The target is ribosomal RNA large subunit methyltransferase H from Alphaproteobacteria.

Target sequence: MSVSEQAESQAATAALRIAEEARFFADRAHPAATRIVLDGRGRNLTSPEFATFLRAEAEAGAPEIACLIGGPDGHGEETRRSARLVLALGAMTWPHRLVRIMLLEQIYRAVTIIVNHPYHRS

Starting minibinder: SENTIFIIDPKLLLEIKKLYKEKSGEEGQEKIFDEIRKIFKNAFEKIVEREDDPKFVELADKVFDTLTKDKDGDLPDTAEIARKIFLEYVKKNQ

A model of the two together, with the target as the first chain:
């Protein structure tokens, strides 16, 4: 697993900032990657449901799984449309800086569920 | 940092699952998981190393250590842990 981050865009408008972020994602993800887009209006999954999704995509032969966390302006429509899953981390609005930590833990927890390690308890 | 991408290798995920199953109930499973923990720790450190607020970094370190340690009993749900951290962060900055 790898992580890449981009500093806050200095572009003048939200639309330009969103476009710069979308280019950042496109430059780093495999063109055929399964994309998971984090958006507060997305689906709320339990940890087992998320683990099931990751395993299913891997078993289907996805070349990559990419999780995209946008900046404060959120994602553009094109980025959301590219998603195989639009994921929310619960019902609460979270500070952007914490979303990265929460997602990293959820990926780790999903791996423990996939291999049936005692870290996660249903 | 304001936007982030995580890349997960699906082939490695399937290989880990296969190897872990073959080593059921053995010291070998913990060795495999130690390597997984190293991968996740490295990703976490990349996120934290660019943060400019030492109070946030301290809080994030505590969260990640708590969530990734092997503990007896019930582990708290990620949403509950994140809620507690968020409330502590707001309290410290208000």
């Amino acid at each position: 697993m790898s992580v890449s981050e981009q500093a806050e865009s200095q572009a003048a408008t939200a639309a330009l900032r969103i476009a710069e972020e979308a280019r950042f994602f496109a430059d780093r993800a495999h063109p055929a990657a399964t994309r998971i887009v984090l958006d507060g209006r997305g689906r709320n999954l339990t940890s087992p449901e998320f683990a099931t999704f990751l395993r299913a995509e891997a078993e289907a032969g996805a070349p990559e799984i990419a999780c995209l966390i946008g900046g404060p302006d959120g994602h553009g429509e094109e980025t959301r449309r590219s998603a195989r899953l639009v994921l929310a981390l619960g019902a609460m609005t979270w500070p952007h800086r914490l979303v990265r930590i929460m997602l990293l833990e959820q990926i780790y927890r999903a791996v423990t569920i996939i291999v049936n390690h005692p870290y996660h308890r249903s | 940092s304001e936007n982030t991408i995580f890349i997960i290798d699906p082939k490695l995920l399937l290989e880990i699952k296969k190897l872990y199953k073959e080593k059921s109930g053995e010291e070998g499973q913990e060795k495999i998981f130690d390597e997984i923990r190293k991968i996740f720790k490295n990703a976490f450190e990349k996120i934290v190393e660019r943060e400019d607020d030492p109070k946030f970094v301290e809080l994030a370190d505590k969260v990640f250590d708590t969530l990734t340690k092997d503990k007896d009993g019930d582990l708290p749900d990620t949403a509950e842990i994140a809620r507690k951290i968020f409330l502590e962060y707001v309290k410290k900055n208000q």

All structures and binding outcomes here are computed, not measured.

## Variant 1

Q: The binder's R50, in helix 2, grazes target E5, while loop residue E51 forms salt bridges with target R97 and R100. Are R50I and E51R together expected to increase affinity?

A: No; a decrease is expected, and both are dropped. I50 still only grazes E5, while R51 puts positive charge beside both target arginines. Repulsion replacing attraction is the likely cause, though neither edit is tested alone.

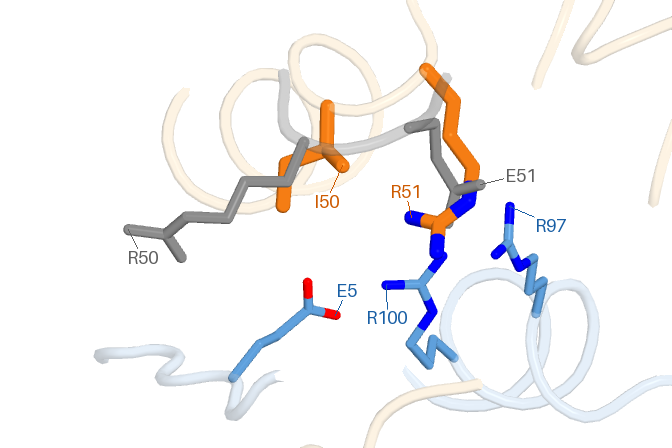
E51R and R50I beside target E5, R97 and R100, with old side chains gray, new ones orange and target residues blue. In every panel, a dashed line is a polar contact in that particular model; the description keeps to bonds found in a majority of the models.

## Variant 2

Q: The binder's strand residue I7 touches target E64 and A66, and L14 in helix 1 touches target A58 and E59. True or false: with I7N and L14Y, predicted binding falls below the running best.

A: False; it is predicted to bind about as well, and neither is kept. N7 hydrogen-bonds to target E64 and the R28 backbone, and Y14 to the A58 and E59 backbone. These bonds may merely repay the cost of displacing water.

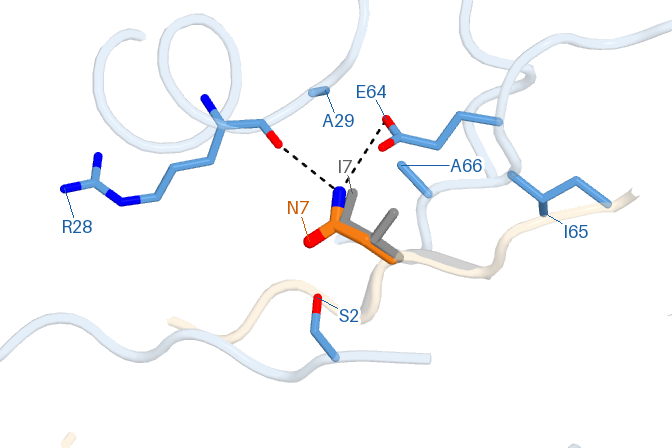
I7N with target S2, R28, E64 and A66.

## Variant 3

Q: The binder's loop residue L75 rests against target Y119. Could L75K cost some predicted grip?

A: No, the modelled grip stays much as before, and the starting design remains the running best. K75 only brushes target R121, suggesting that the leucine contact contributes little.

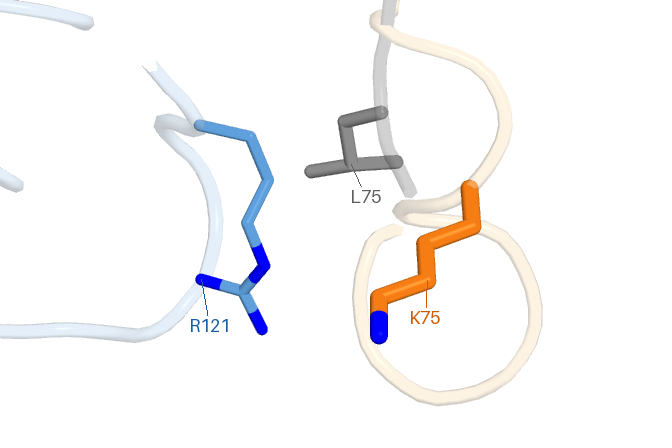
L75K near target R121, with the old binder overlaid on the new pose.

## Variant 4

Q: F86, in binder helix 4, lies against target W94, P95 and L98. How does F86Y change predicted affinity?

A: It probably raises it, and the edit is carried forward. Y86 keeps P95 and L98 but leaves W94. A hydroxyl may suit a partly exposed site, but the contacts do not explain the gain.

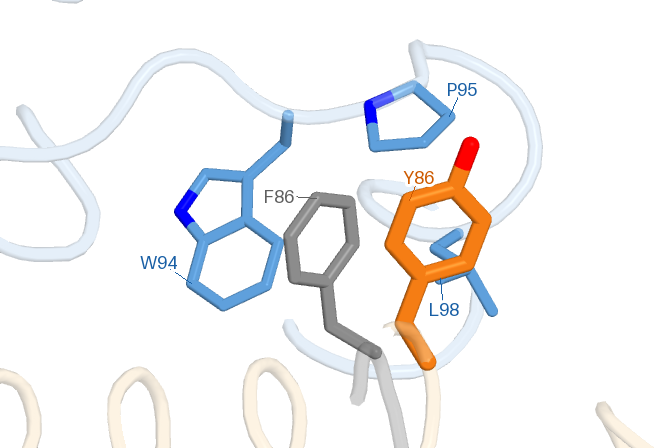
F86Y with target W94, P95 and L98.

## Variant 5

Q: In binder helix 2, F44 covers target I101 and L104, while R50 skims target E5 and A7. Are F44N and R50L expected to increase affinity?

A: No; a large decrease is expected, and both are dropped. N44 retains only L104, and L50 settles against target E5. A small polar side chain probably covers this hydrophobic patch poorly, although losing R50 may also matter.

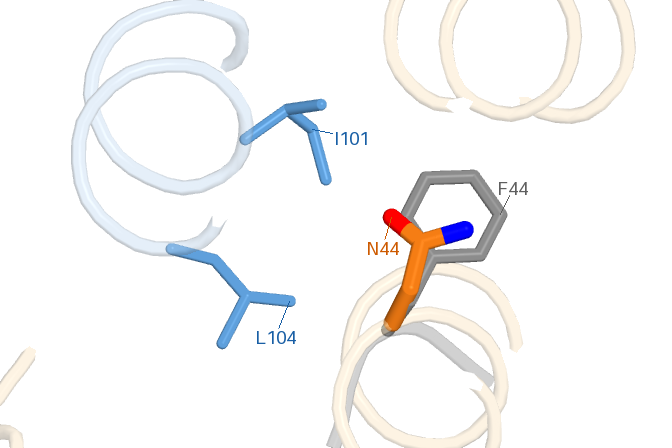
F44N with target I101 and L104.

## Variant 6

Q: F40 in binder helix 2 contacts target M1, L104, I107 and Y108, and L67 in helix 3 contacts target M102 and E105. True or false: with F40R and L67R, predicted binding falls below the running best.

A: True, it is predicted to bind less well, so neither is kept. Both arginines form salt bridges with target E105, but they give up M1, I107 and M102, and R67 approaches the target's positive R109. The bridges apparently cannot replace the hydrophobic packing.

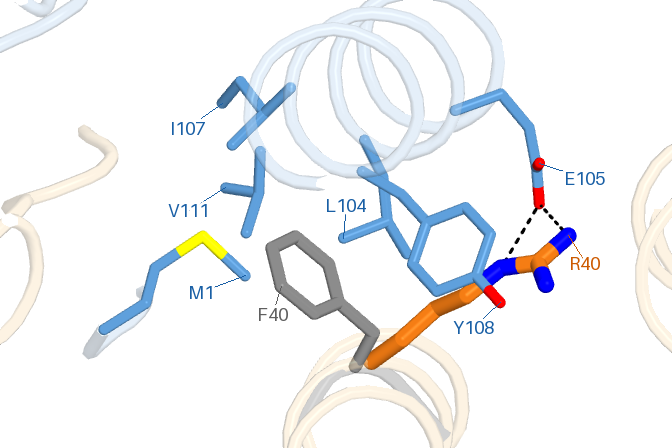
F40R with target M1, L104, E105, I107 and Y108.

## Variant 7

Q: In binder helix 1, L13 touches target L54 and I114, and I16 grazes target V115; V63 in helix 3 grazes target L98 and I101. Could L13F, I16L and V63A cost some predicted grip?

A: Yes, the modelled grip loosens, and all are dropped. F13 adds target A58, I65 and V111, L16 remains marginal, and A63 makes no lasting contact. Binder K17 loses its salt bridge to target E59, perhaps because the bulkier ring shifts helix 1.

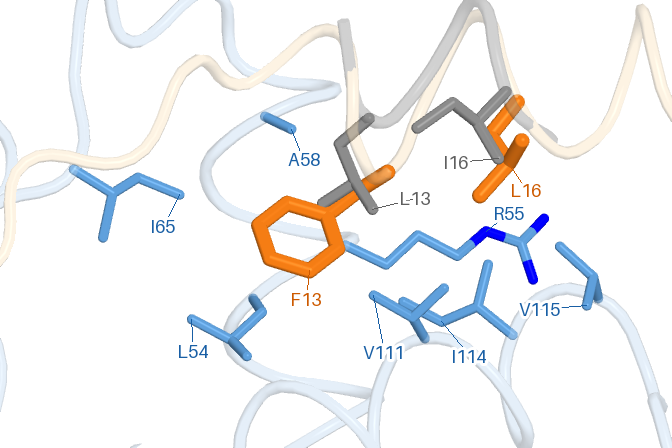
L13F and I16L with target L54, A58, I65, V111, I114 and V115.

## Variant 8

Q: Binder I7 pairs its backbone with target S2 and touches target E64 and A66. How does I7N alone change predicted affinity?

A: It probably leaves it about unchanged, and is not kept. N7 preserves the pairing and again bonds to target R28 and E64, apparently an even trade for the A66 contact.

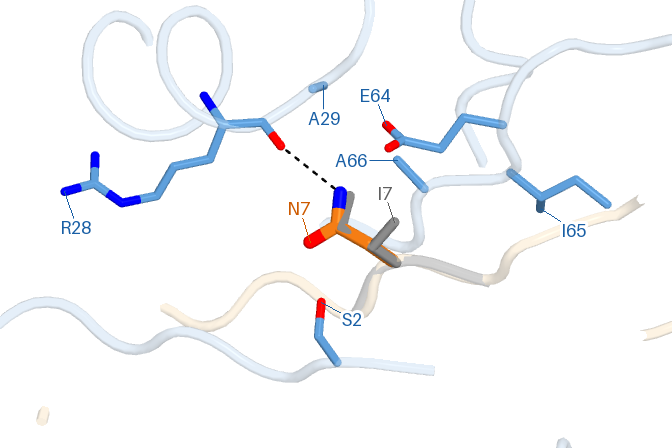
I7N with target S2, R28, E64 and A66.

## Variant 9

Q: The binder's loop residue E2 makes a backbone hydrogen bond to target H96, and Y20 in helix 1 leans on target V115 and H117. Are E2I and Y20V expected to increase affinity?

A: No; little change is expected, and neither is kept. I2 retains the bond and touches target E5, while V20 hardly reaches V115. Either both side chains matter little or their effects cancel.

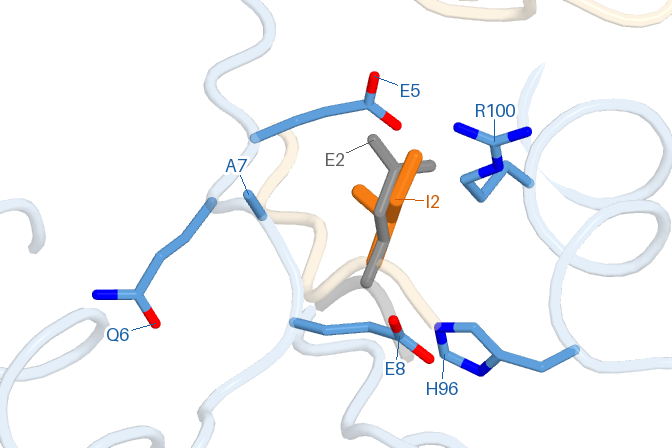
E2I with target E5, E8 and H96.

## Variant 10

Q: A43 in binder helix 2 touches target L104, and loop residue K71 pairs its backbone with target R121, bringing like charges together. True or false: with A43M and K71V, predicted binding falls below the running best.

A: False; it is predicted to bind better, and both are carried forward. M43 reaches target M1 and S2 as well as L104, while V71 leaves R121 and brushes target R109. Fuller packing, reduced repulsion or both could be responsible.

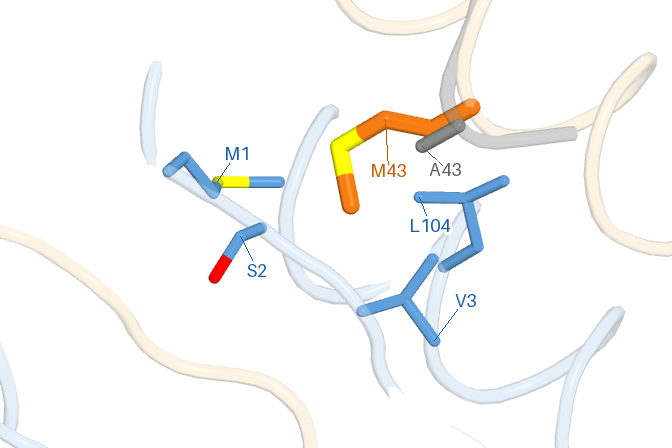
A43M with target M1, S2, V3 and L104.

## Variant 11

Q: In the binder's loops, N3 contacts target Q6, E21, F24 and G70, and L75 now contacts target L45, S47, L89 and Q106. A79 in helix 4 scarcely reaches target L89, W94 and M102. Could N3P, L75K and A79F cost some predicted grip?

A: No, the modelled grip tightens, and all three join the running best. P3 keeps a backbone bond with target Q6 and touches E21 and F25, while K75 only skims target R109. F79 nestles among target L89, G90, W94, M102 and Q106. Filling that largely hydrophobic pocket plausibly helps, but its share is not isolated.

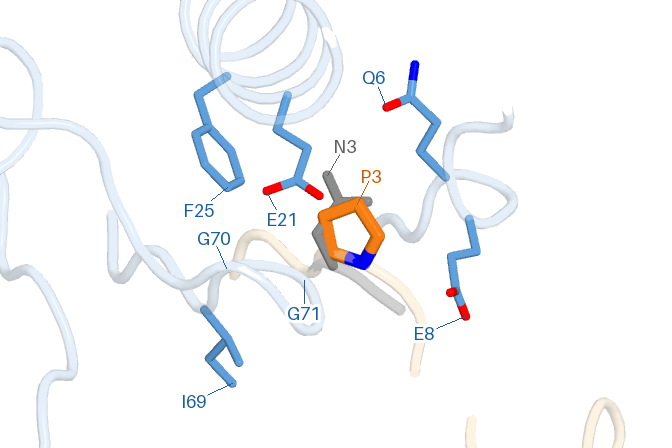
N3P with target Q6, E21, F25 and G70.

## Variant 12

Q: P10 in binder helix 1 sits against target A58 and A62 through I65, and binder E51 bridges target R97 and R100. How do P10I and E51D change predicted affinity?

A: They probably lower it, and are dropped. I10 and D51 keep the same partners, so these contacts do not explain the loss. The branched isoleucine or shorter acid may fit less comfortably.

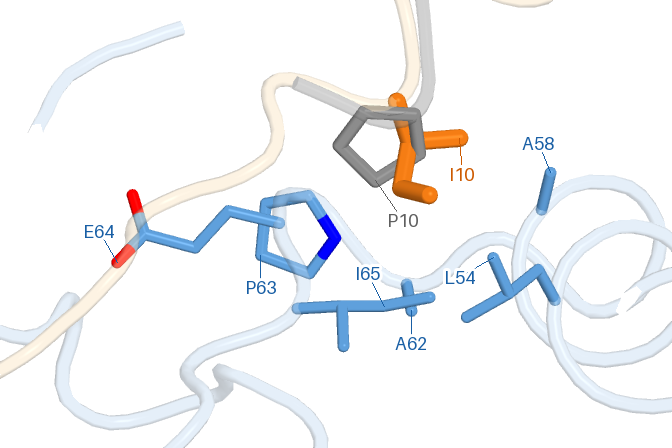
P10I with target A58 and A62 through I65.

## Variant 13

Q: The binder's terminal S1 touches target H96, I7 touches target E64 and A66, and loop residue D9 grazes target M1. Are S1L, I7R and D9V expected to increase affinity?

A: No; a decrease is expected, and none is kept. L1 adds target E8, P72 and R97, R7 forms a salt bridge with E64, and V9 has no stable partner. Binder T4 loses its hydrogen bond to target E5, and binder I8 leaves target L54, so the strand may sit less well.

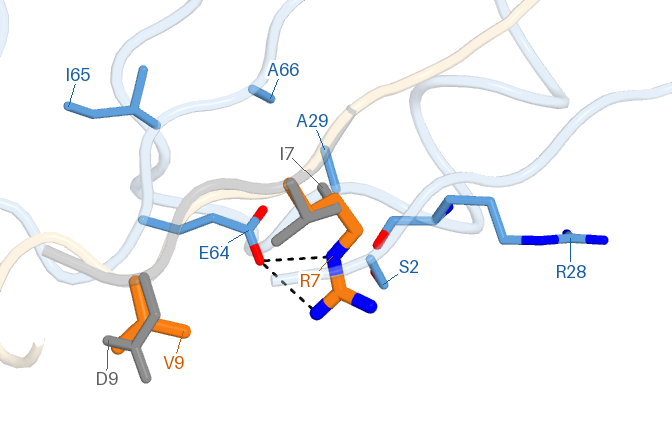
I7R and D9V with target S2, R28, E64 and A66.

## Variant 14

Q: Binder P10 rests on target A58 and A62 through I65. True or false: with P10L, predicted binding falls below the running best.

A: False; it is predicted to bind about as well, and P10 stays. L10 adds target E57 and a backbone bond with P63. Proline thus seems dispensable, so variant 12's loss may reflect E51D or isoleucine's particular shape.

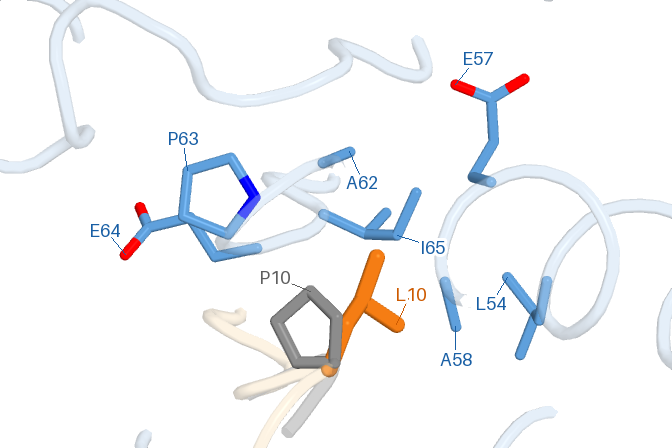
P10L with target E57, A58, P63 and I65.

## Variant 15

Q: R83 in binder helix 4 lies along target M92 and W94. Could R83A cost some predicted grip?

A: Yes, the modelled grip loosens, so R83 stays. A83 touches only W94, and binder A60 and F64 lose contact with target I101. Arginine's long side chain likely supplies packing that alanine cannot.

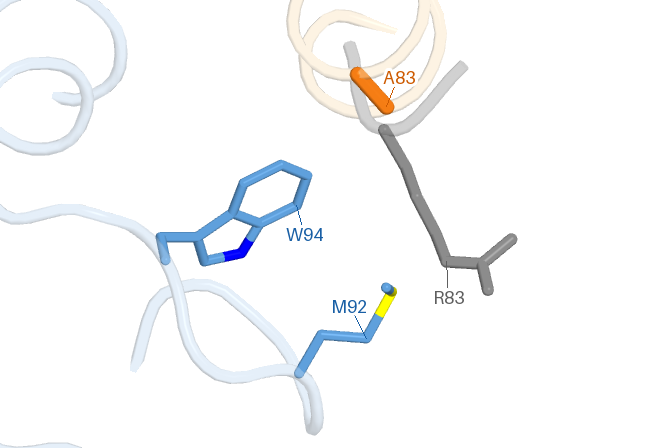
R83A with target M92 and W94.

## Variant 16

Q: Binder S1 touches target H96. How does S1N change predicted affinity?

A: It probably leaves it about unchanged, and is not kept. N1 adds target G71, P72 and a backbone bond to E8, but contacts at a flexible chain end may be worth little.

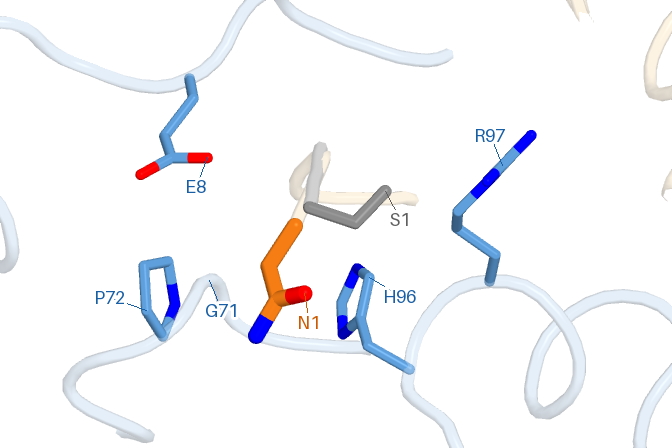
S1N with target E8, G71, P72 and H96.

## The overall best

Variant 11 carries N3P, A43M, K71V, L75K, A79F and F86Y, and is predicted to bind far better than the starting design.

Final sequence: SEPTIFIIDPKLLLEIKKLYKEKSGEEGQEKIFDEIRKIFKNMFEKIVEREDDPKFVELADKVFDTLTKDVDGDKPDTFEIARKIYLEYVKKNQ

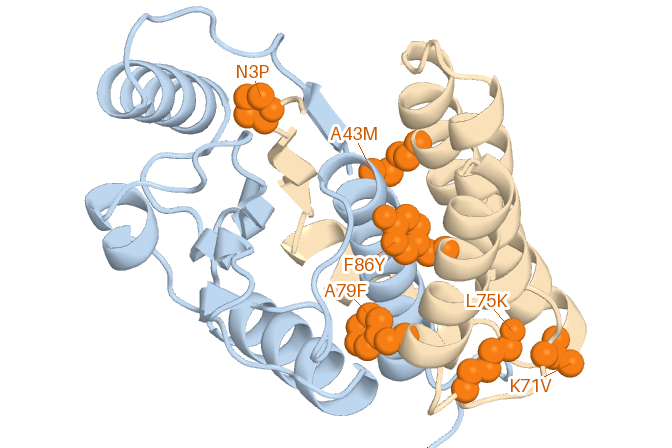
The final complex, with the target pale blue, the binder pale orange and side chains that differ from the start as orange spheres.

## What this target wants

The predictions favor a binder strand, T4 through I8, that pairs its backbone with the target's strands, alongside hydrophobic side chains at binder positions 40, 43 and 44 covering the target helix around I101, L104 and Y108. They also favor glutamate at binder position 51, facing target R97 and R100. In binder helix 4, the preferred set is F79, a long side chain at 83 and Y86, against the target surface around W94.

Binder positions 1, 7 and 10 tolerate some substitutions, but extra contacts there bring no predicted gain. The predictions argue against shortening R83 to alanine and, from combined edits, against positive charge at 51 or polar and charged replacements for F40, F44 and L67, even when new salt bridges form.